Researcher: The target is the ribonuclease P protein component from Actinomycetes.

Target sequence: MRRSADFQQTVRRGARGGRDTLVVHLTTSTDPGPPVVGLVVSRAVGNAVTRNRVKRRLRALVTARLGDVPDGSLLVVRAQPAAARSSSGELGRDLDRALTTARRRLTGRDEHRAPA

Starting minibinder: PKSAFEEFLEVLREKGVSVDEFMEEMARRTGRPYTLEELERAVNNPSPAEFELLMDLFDEFDIGEDFIDRLQ

Structure prediction before any mutation:
């Protein structure tokens, strides 16, 4: 288990993919295992009912896509205020696009550290 | 450079959120108390379960966006 960088490594050094309704931060660790996911929905999105609805939708959308996230991934998904007014379809499309962007950027960084 | 725990504490101060309240909710969710030292370790070096728990708690206390912004 990596000690020093789980949140900072994911957010500061992780690959970012941003869209109107959400931002993802993605990194991988040396520890194999299921992807680890953190969800953030700020109070600026709305009241507790609204925030819980957005978080539940995002959790379901991310869970459905865990097969597309590499083993050992650390993922942070941040809901933007626009998520409160978006359909689950729009959130899902934004998530797909953000993950694709983040994965591509992460692969580009790994080329500097690629094994032989 | 500030540790993740130092950034977390600064966000709590800025938002007026008590560390004790945060730790009480953490204890409620996990079924056991955390000490301040354990919270510091968990924020700086979380287990997989702690990573997910802490992100949920950050979100519930309305500090998650600020915490992430400080780490960027």
């Amino acid at each position: 288990m990596r000690r020093s960088a789980d949140f900072q490594q994911t957010v500061r050094r992780g690959a970012r993919g941003g869209r109107d309704t959400l931002v993802v931060h993605l990194t991988t660790s040396t520890d194999p295992g299921p992807p680890v996911v953190g969800l953030v929905v700020s109070r600026a999105v709305g009241n507790a009912v609204t925030r819980n609805r957005v978080k539940r939708r995002l959790r379901a959308l991310v869970t459905a896509r865990l097969g597309d996230v590499p083993d050992g991934s650390l993922l942070v998904v941040r809901a933007q205020p626009a998520a409160a007014r978006s359909s689950s379809g729009e959130l899902g499309r934004d998530l797909d696009r953000a993950l694709t962007t983040a994965r591509r950027r992460l692969t580009g960084r790994d080329e500097h550290r690629a094994p032989a | 450079p500030k540790s993740a725990f130092e950034e977390f504490l600064e966000v709590l101060r800025e938002k007026g959120v008590s560390v004790d309240e945060f730790m009480e909710e953490m204890a409620r969710r996990t079924g056991r108390p955390y000490t301040l030292e354990e919270l510091e370790r968990a924020v700086n070096n979380p287990s997989p379960a702690e990573f997910e728990l802490l992100m949920d708690l950050f979100d519930e206390f309305d500090i998650g966006e600020d915490f992430i912004d400080r780490l960027q």

Modeller: All structures and effects on binding here are computed from modelled interfaces, not measured.

Researcher: What does p.Pro48Gln do in a binder loop?

Modeller: It is predicted to bind worse. Proline rests against target Val36. Glutamine keeps that contact and adds a hydrogen bond to target Ser29, but binder Phe51 loses target Val37. Proline's rigidity may help position the following helix.

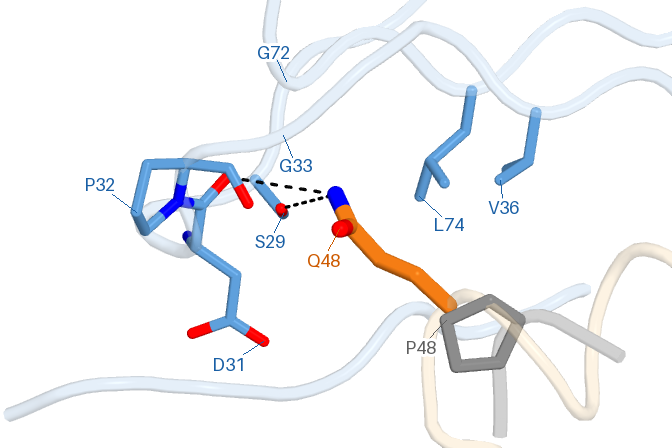
Substitution p.Pro48Gln, with the old side chain gray, the new one orange and target residues, including Ser29 and Val36, blue. Throughout, dashed lines are the polar contacts of just the one model drawn; the discussion ignores those that don't recur across predictions.

Researcher: And p.Pro46Lys, in the same loop?

Modeller: It is strongly disfavored by the calculation. Proline lies against target Phe7, whereas the lysine variant cannot be placed reliably. A flexible, charged side chain is probably a poor partner for that aromatic ring.

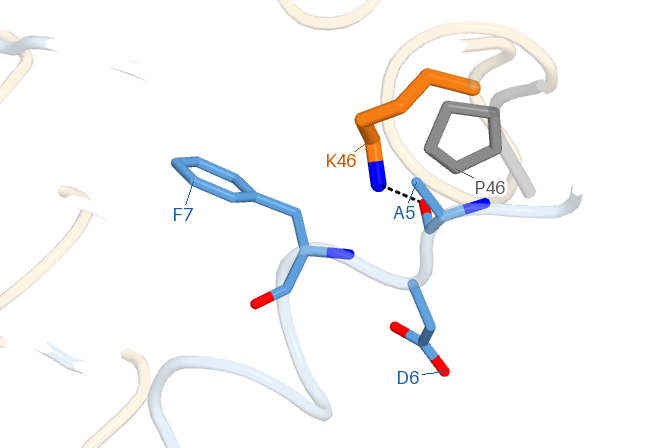
Substitution p.Pro46Lys near target Ala5, Asp6 and Phe7.

Researcher: What about p.Val43Tyr/p.Met55Phe, in helices 3 and 4?

Modeller: The pair is far inferior by the score. Tyr43 presses on target Phe7, which valine only grazed, while Phe55 keeps methionine's contacts with target Phe7, Gly38, Val40 and Val76. Elsewhere, binder Glu52 loses its hydrogen bond to target Val37, and binder Asp69 its salt bridge to target Arg78. This round alone cannot apportion the blame.

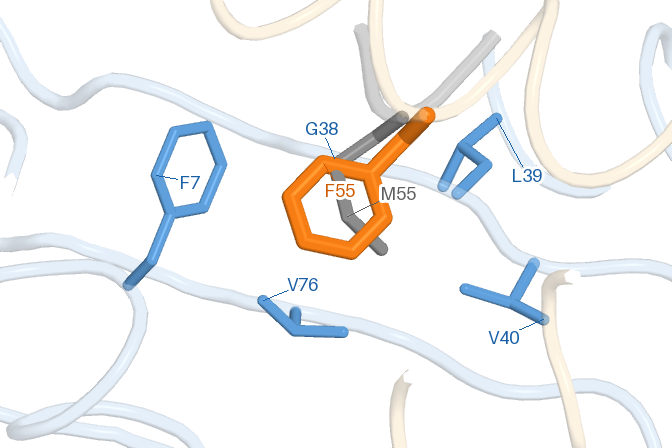
Substitution p.Met55Phe among target Phe7, Gly38, Val40 and Val76.

Researcher: How does p.Asp56Asn fare in helix 4?

Modeller: Predicted binding is about the same, so the starting design remains the incumbent. The salt bridge to target Arg59 becomes a hydrogen bond, suggesting that a neutral polar partner suffices there.

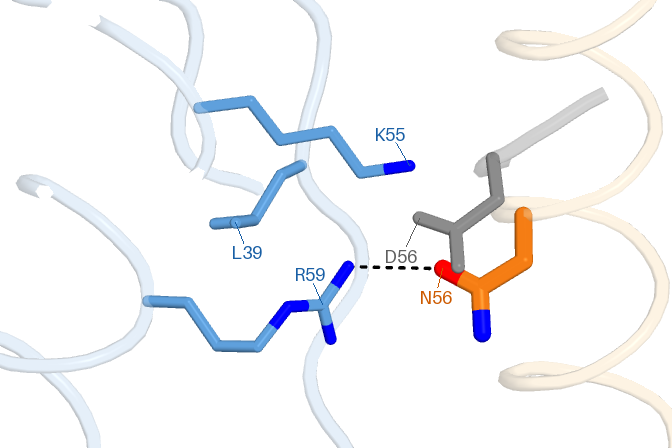
Substitution p.Asp56Asn near target Lys55 and Arg59.

Researcher: And p.Glu52Pro/p.Asp59Asn, both in helix 4?

Modeller: This is predicted to improve binding and becomes the incumbent. Pro52 gives up glutamate's hydrogen bond to the target Val37 backbone and only brushes the surface. Asn59 loses aspartate's salt bridge to target Lys55, but bonds to the target backbone at Leu39 as well as Val41. An amide both donates and accepts hydrogen bonds, which plausibly suits this exposed backbone, although neither substitution is tested alone.

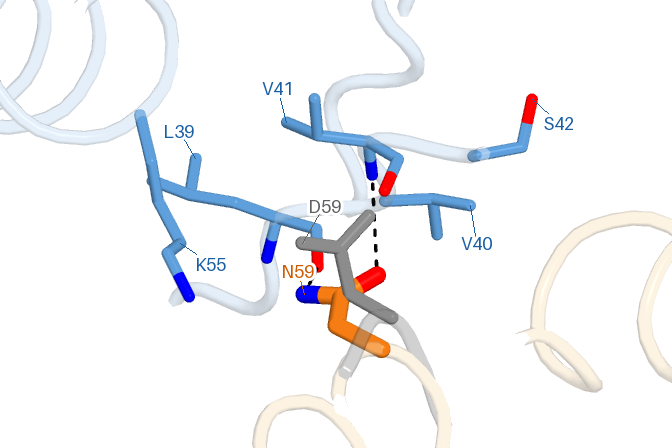
Substitution p.Asp59Asn beside target Leu39, Val41 and Lys55.

Researcher: What does p.Val43Tyr do by itself on that incumbent?

Modeller: It is predicted to bind far worse. Valine scarcely reaches target Phe7, and with tyrosine no dependable binding arrangement emerges. The position may lack room for a large ring.

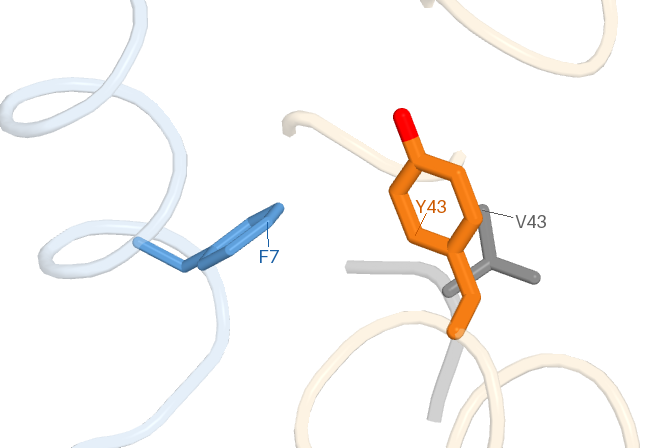
Substitution p.Val43Tyr beside target Phe7.

Researcher: How about p.Pro46Ala/p.Met55Asp?

Modeller: The calculation strongly disfavors it. Binder Pro46 and Met55 both contact target Phe7, and the variant's placement is uncertain. Burying aspartate's charge between target Phe7 and Val40 would probably be costly, though losing proline may also matter.

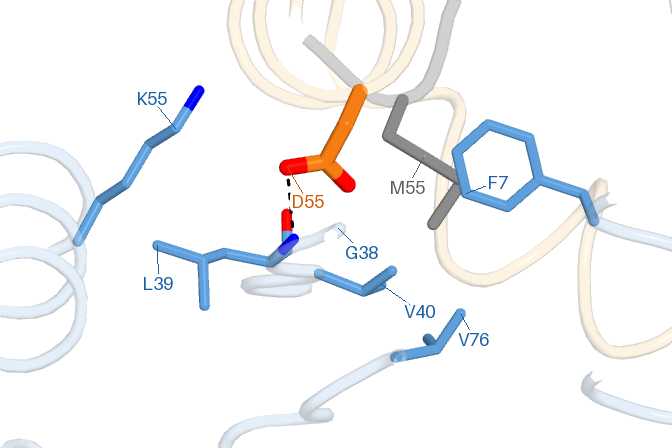
Substitution p.Met55Asp among target Phe7, Val40 and Val76.

Researcher: And p.Pro46Met/p.Glu60Lys?

Modeller: It is far inferior by the score. Met46 still meets target Phe7, and position 60, in helix 4, only skims target Arg43 with either charge. However, binder Leu54 loses target Phe7, while binder Met55 and Asn59 lose target Val40, suggesting that helix 4 sits less snugly.

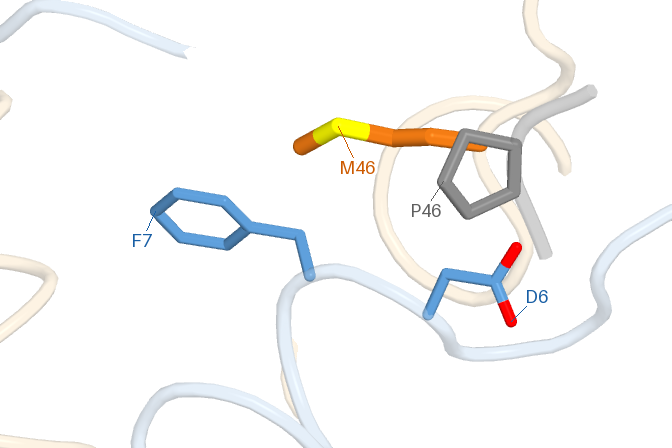
Substitution p.Pro46Met near target Asp6 and Phe7.

Researcher: What happens with p.Pro52Glu/p.Asp62Leu?

Modeller: It is predicted to impair binding greatly. Position 52 regains its original residue, while the loop after helix 4 loses Asp62, which forms a salt bridge with target Arg43 and a hydrogen bond to its backbone. Leucine's side chain can make neither, so it is the likelier culprit, but there is no trustworthy model of the new contacts.

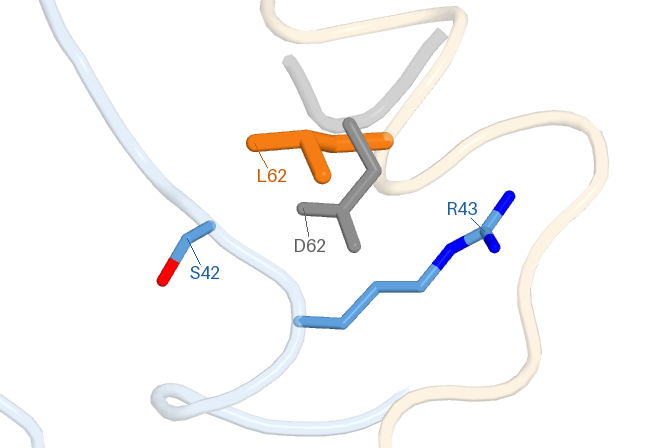
Substitution p.Asp62Leu, overlaid on the earlier design's pose, near target Ser42 and Arg43.

Researcher: What of p.Ala4Tyr/p.Asp69Tyr, in helices 1 and 5?

Modeller: The pair is predicted to bind much worse. Tyr4 makes fuller contact with target Gln8 than alanine does, but Tyr69 forfeits the salt bridge to target Arg78 and finds no stable partner. Binder Leu54 and Leu71 also lose target Phe7. These losses appear to outweigh the added contact.

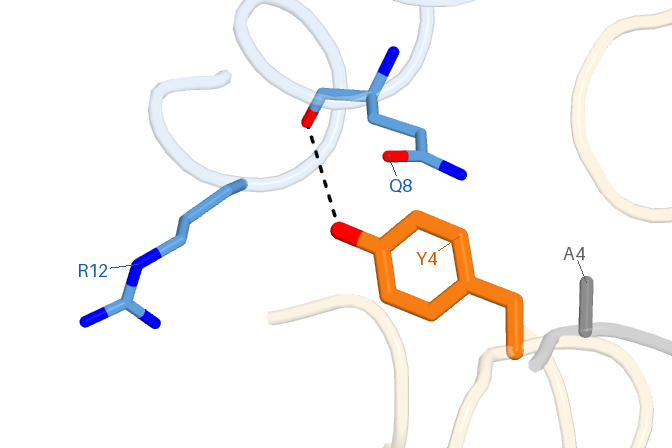
Substitution p.Ala4Tyr near target Gln8 and Arg12.

Researcher: And p.Val43Phe/p.Glu65Asp?

Modeller: It is disfavored by the calculation. Phe43, like valine, hardly meets target Phe7. In helix 5, Asp65 keeps glutamate's salt bridge to target Arg78 and trades contact with target Val40 for a hydrogen bond to target Ser42. Binder Leu71 loses target Gln8, but the contacts do not clearly explain the decline.

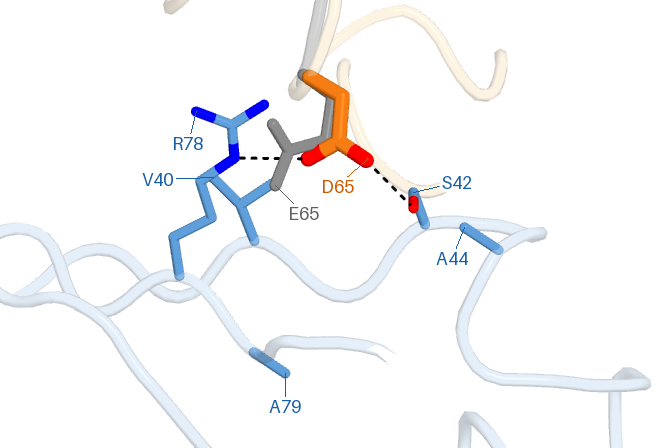
Substitution p.Glu65Asp among target Val40, Ser42 and Arg78.

Researcher: What does p.Pro46Met do alone?

Modeller: It is far inferior by the score. Methionine retains proline's contact with target Phe7, yet helix 4 again loses packing against target Phe7 and Val40. The penalty therefore arises without binder Lys60. Since every replacement of Pro46 fares badly, its ring probably holds the loop in shape.

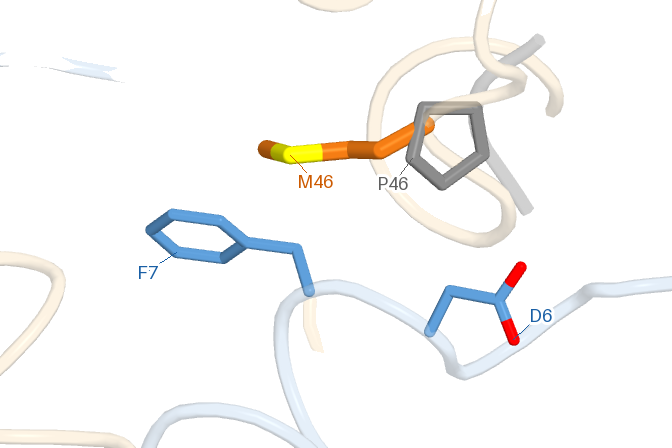
Substitution p.Pro46Met beside target Asp6 and Phe7.

Researcher: How does p.Ala4Leu/p.Glu65Ile fare?

Modeller: It is predicted to bind far worse. Ala4 only grazes target Gln8, whereas Glu65 touches target Val40 and pairs with target Arg78. Removing that charge may be the problem, but the variant has no reliable placement and Leu4 could contribute.

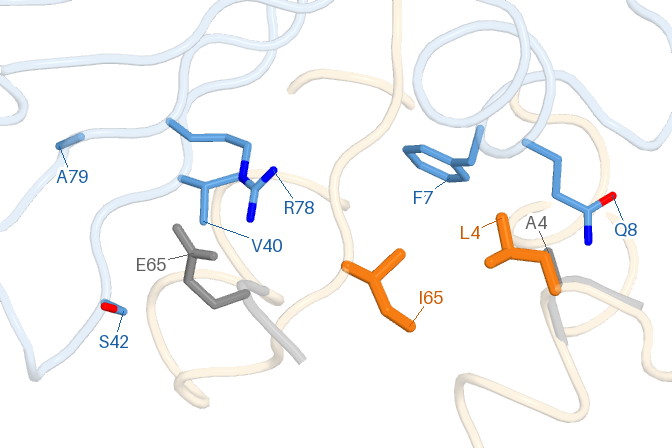
Substitutions p.Ala4Leu/p.Glu65Ile, overlaid on the earlier design's pose, with target Gln8, Val40 and Arg78.

Researcher: And p.Met55Phe/p.Ile68Leu?

Modeller: This is favored by the calculation and becomes the incumbent. Phe55 covers target Phe7, Gly38 and Val40 and reaches target Val76, which methionine no longer contacts in the previous incumbent. In helix 5, Leu68 keeps isoleucine's contacts with target Val11 and Arg78, though binder Leu71 loses that valine. The ring may fill the hydrophobic patch better, but the credit belongs to the pair. In hindsight, binder Tyr43 probably caused the decline in the earlier round with Phe55.

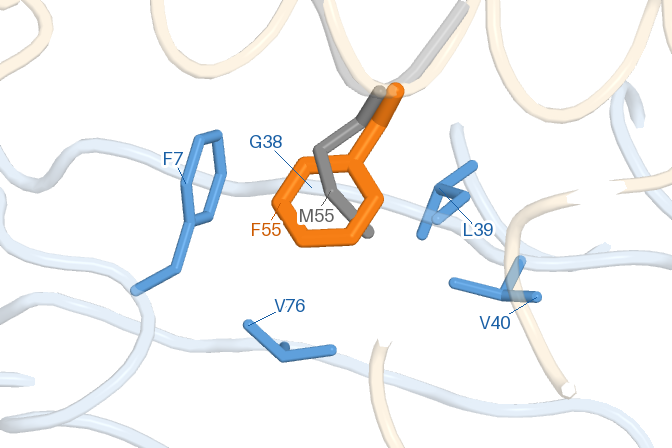
Substitution p.Met55Phe against target Phe7, Gly38, Val40 and Val76.

Researcher: What about p.Ala4Tyr/p.Phe55Gln?

Modeller: It is predicted to impair binding severely. Ala4 contributes little contact, while Phe55 occupies the hydrophobic patch around target Phe7. The new contacts are uncertain, but polar glutamine probably suits that patch poorly. Binder Tyr4 also appears in an earlier disfavored pair, so it cannot be cleared.

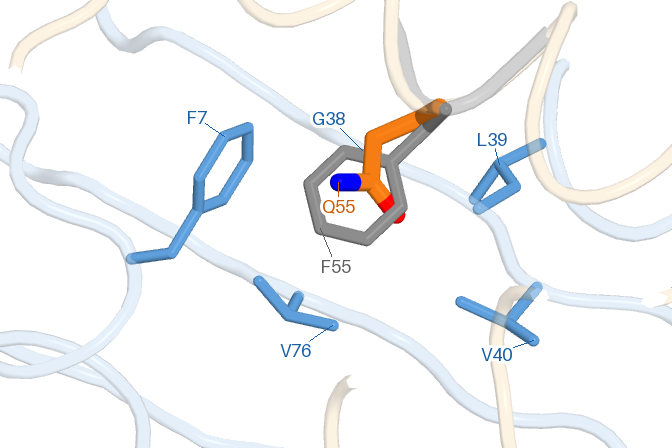
Substitution p.Phe55Gln, overlaid on the earlier design's pose, among target Phe7, Val40 and Val76.

Researcher: And p.Glu65Asp by itself?

Modeller: It is superior by the score and is carried forward. Aspartate gives up target Val40, keeps the salt bridge to target Arg78, and adds a hydrogen bond to target Ser42 and a backbone hydrogen bond with that arginine. The shorter acid seems to fit this polar site better. That points to binder Phe43 as the earlier liability, although the incumbent has changed since then.

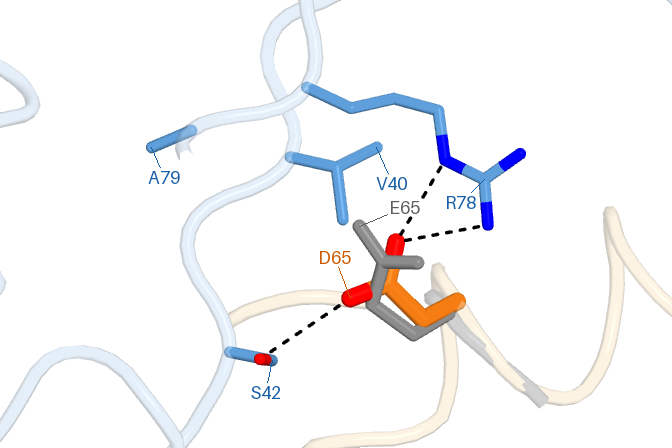
Substitution p.Glu65Asp near target Ser42 and Arg78.

Researcher: What does p.Ser3Lys/p.Asp69Asn do?

Modeller: It is about level by the score, and the incumbent stays. Binder position 3, in a loop, has no lasting target contact with either residue. Asn69 replaces the salt bridge to target Arg78 with a hydrogen bond, which apparently serves about as well.

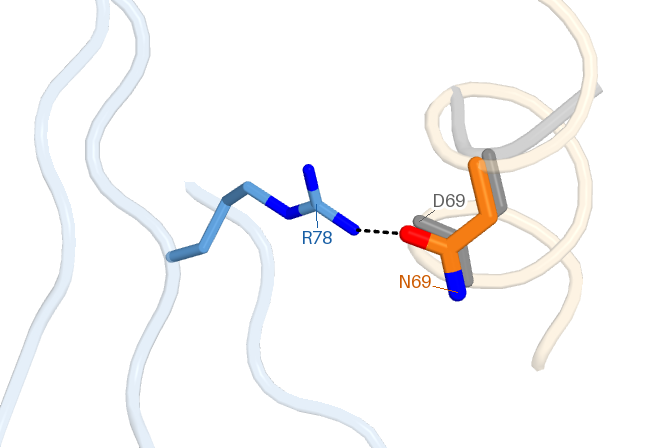
Substitution p.Asp69Asn beside target Arg78.

Researcher: Which design is best overall?

Modeller: The one carrying p.Glu52Pro/p.Met55Phe/p.Asp59Asn/p.Glu65Asp/p.Ile68Leu. It is predicted to bind far better than the start, with a confidently modelled interface.

Its sequence: PKSAFEEFLEVLREKGVSVDEFMEEMARRTGRPYTLEELERAVNNPSPAEFPLLFDLFNEFDIGDDFLDRLQ

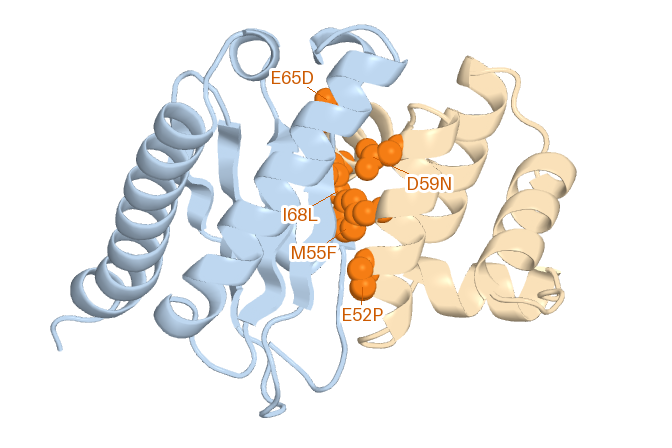
The whole final complex, with the target pale blue, the binder pale orange and side chains that differ from the start as orange spheres.

Researcher: What does this target want from a binder?

Modeller: The predictions favor a hydrophobic cluster around target Phe7, built from binder Pro46, Phe51, Leu54, Phe55, Phe58, Phe67 and Leu71. Binder Phe51 and Phe55 extend it across the target's strands, and binder Leu68 covers target Val11.

Around that cluster, they favor well-placed polar groups: an amide at binder position 59, introduced with Pro52, for the backbone of target Leu39 and Val41; aspartate at 62 for target Arg43; and a short acid at 65 for target Ser42 and Arg78. Binder positions 56 and 69 appear to accept either aspartate or asparagine opposite their target arginines.

In the binder, the predictions argue against replacing Pro46 or Pro48 and against an aromatic ring at 43. Less certainly, because the evidence comes from paired substitutions, they also discourage polar residues at 55, bulk at 4, and hydrophobic replacements for the acids at 62, 65 and 69.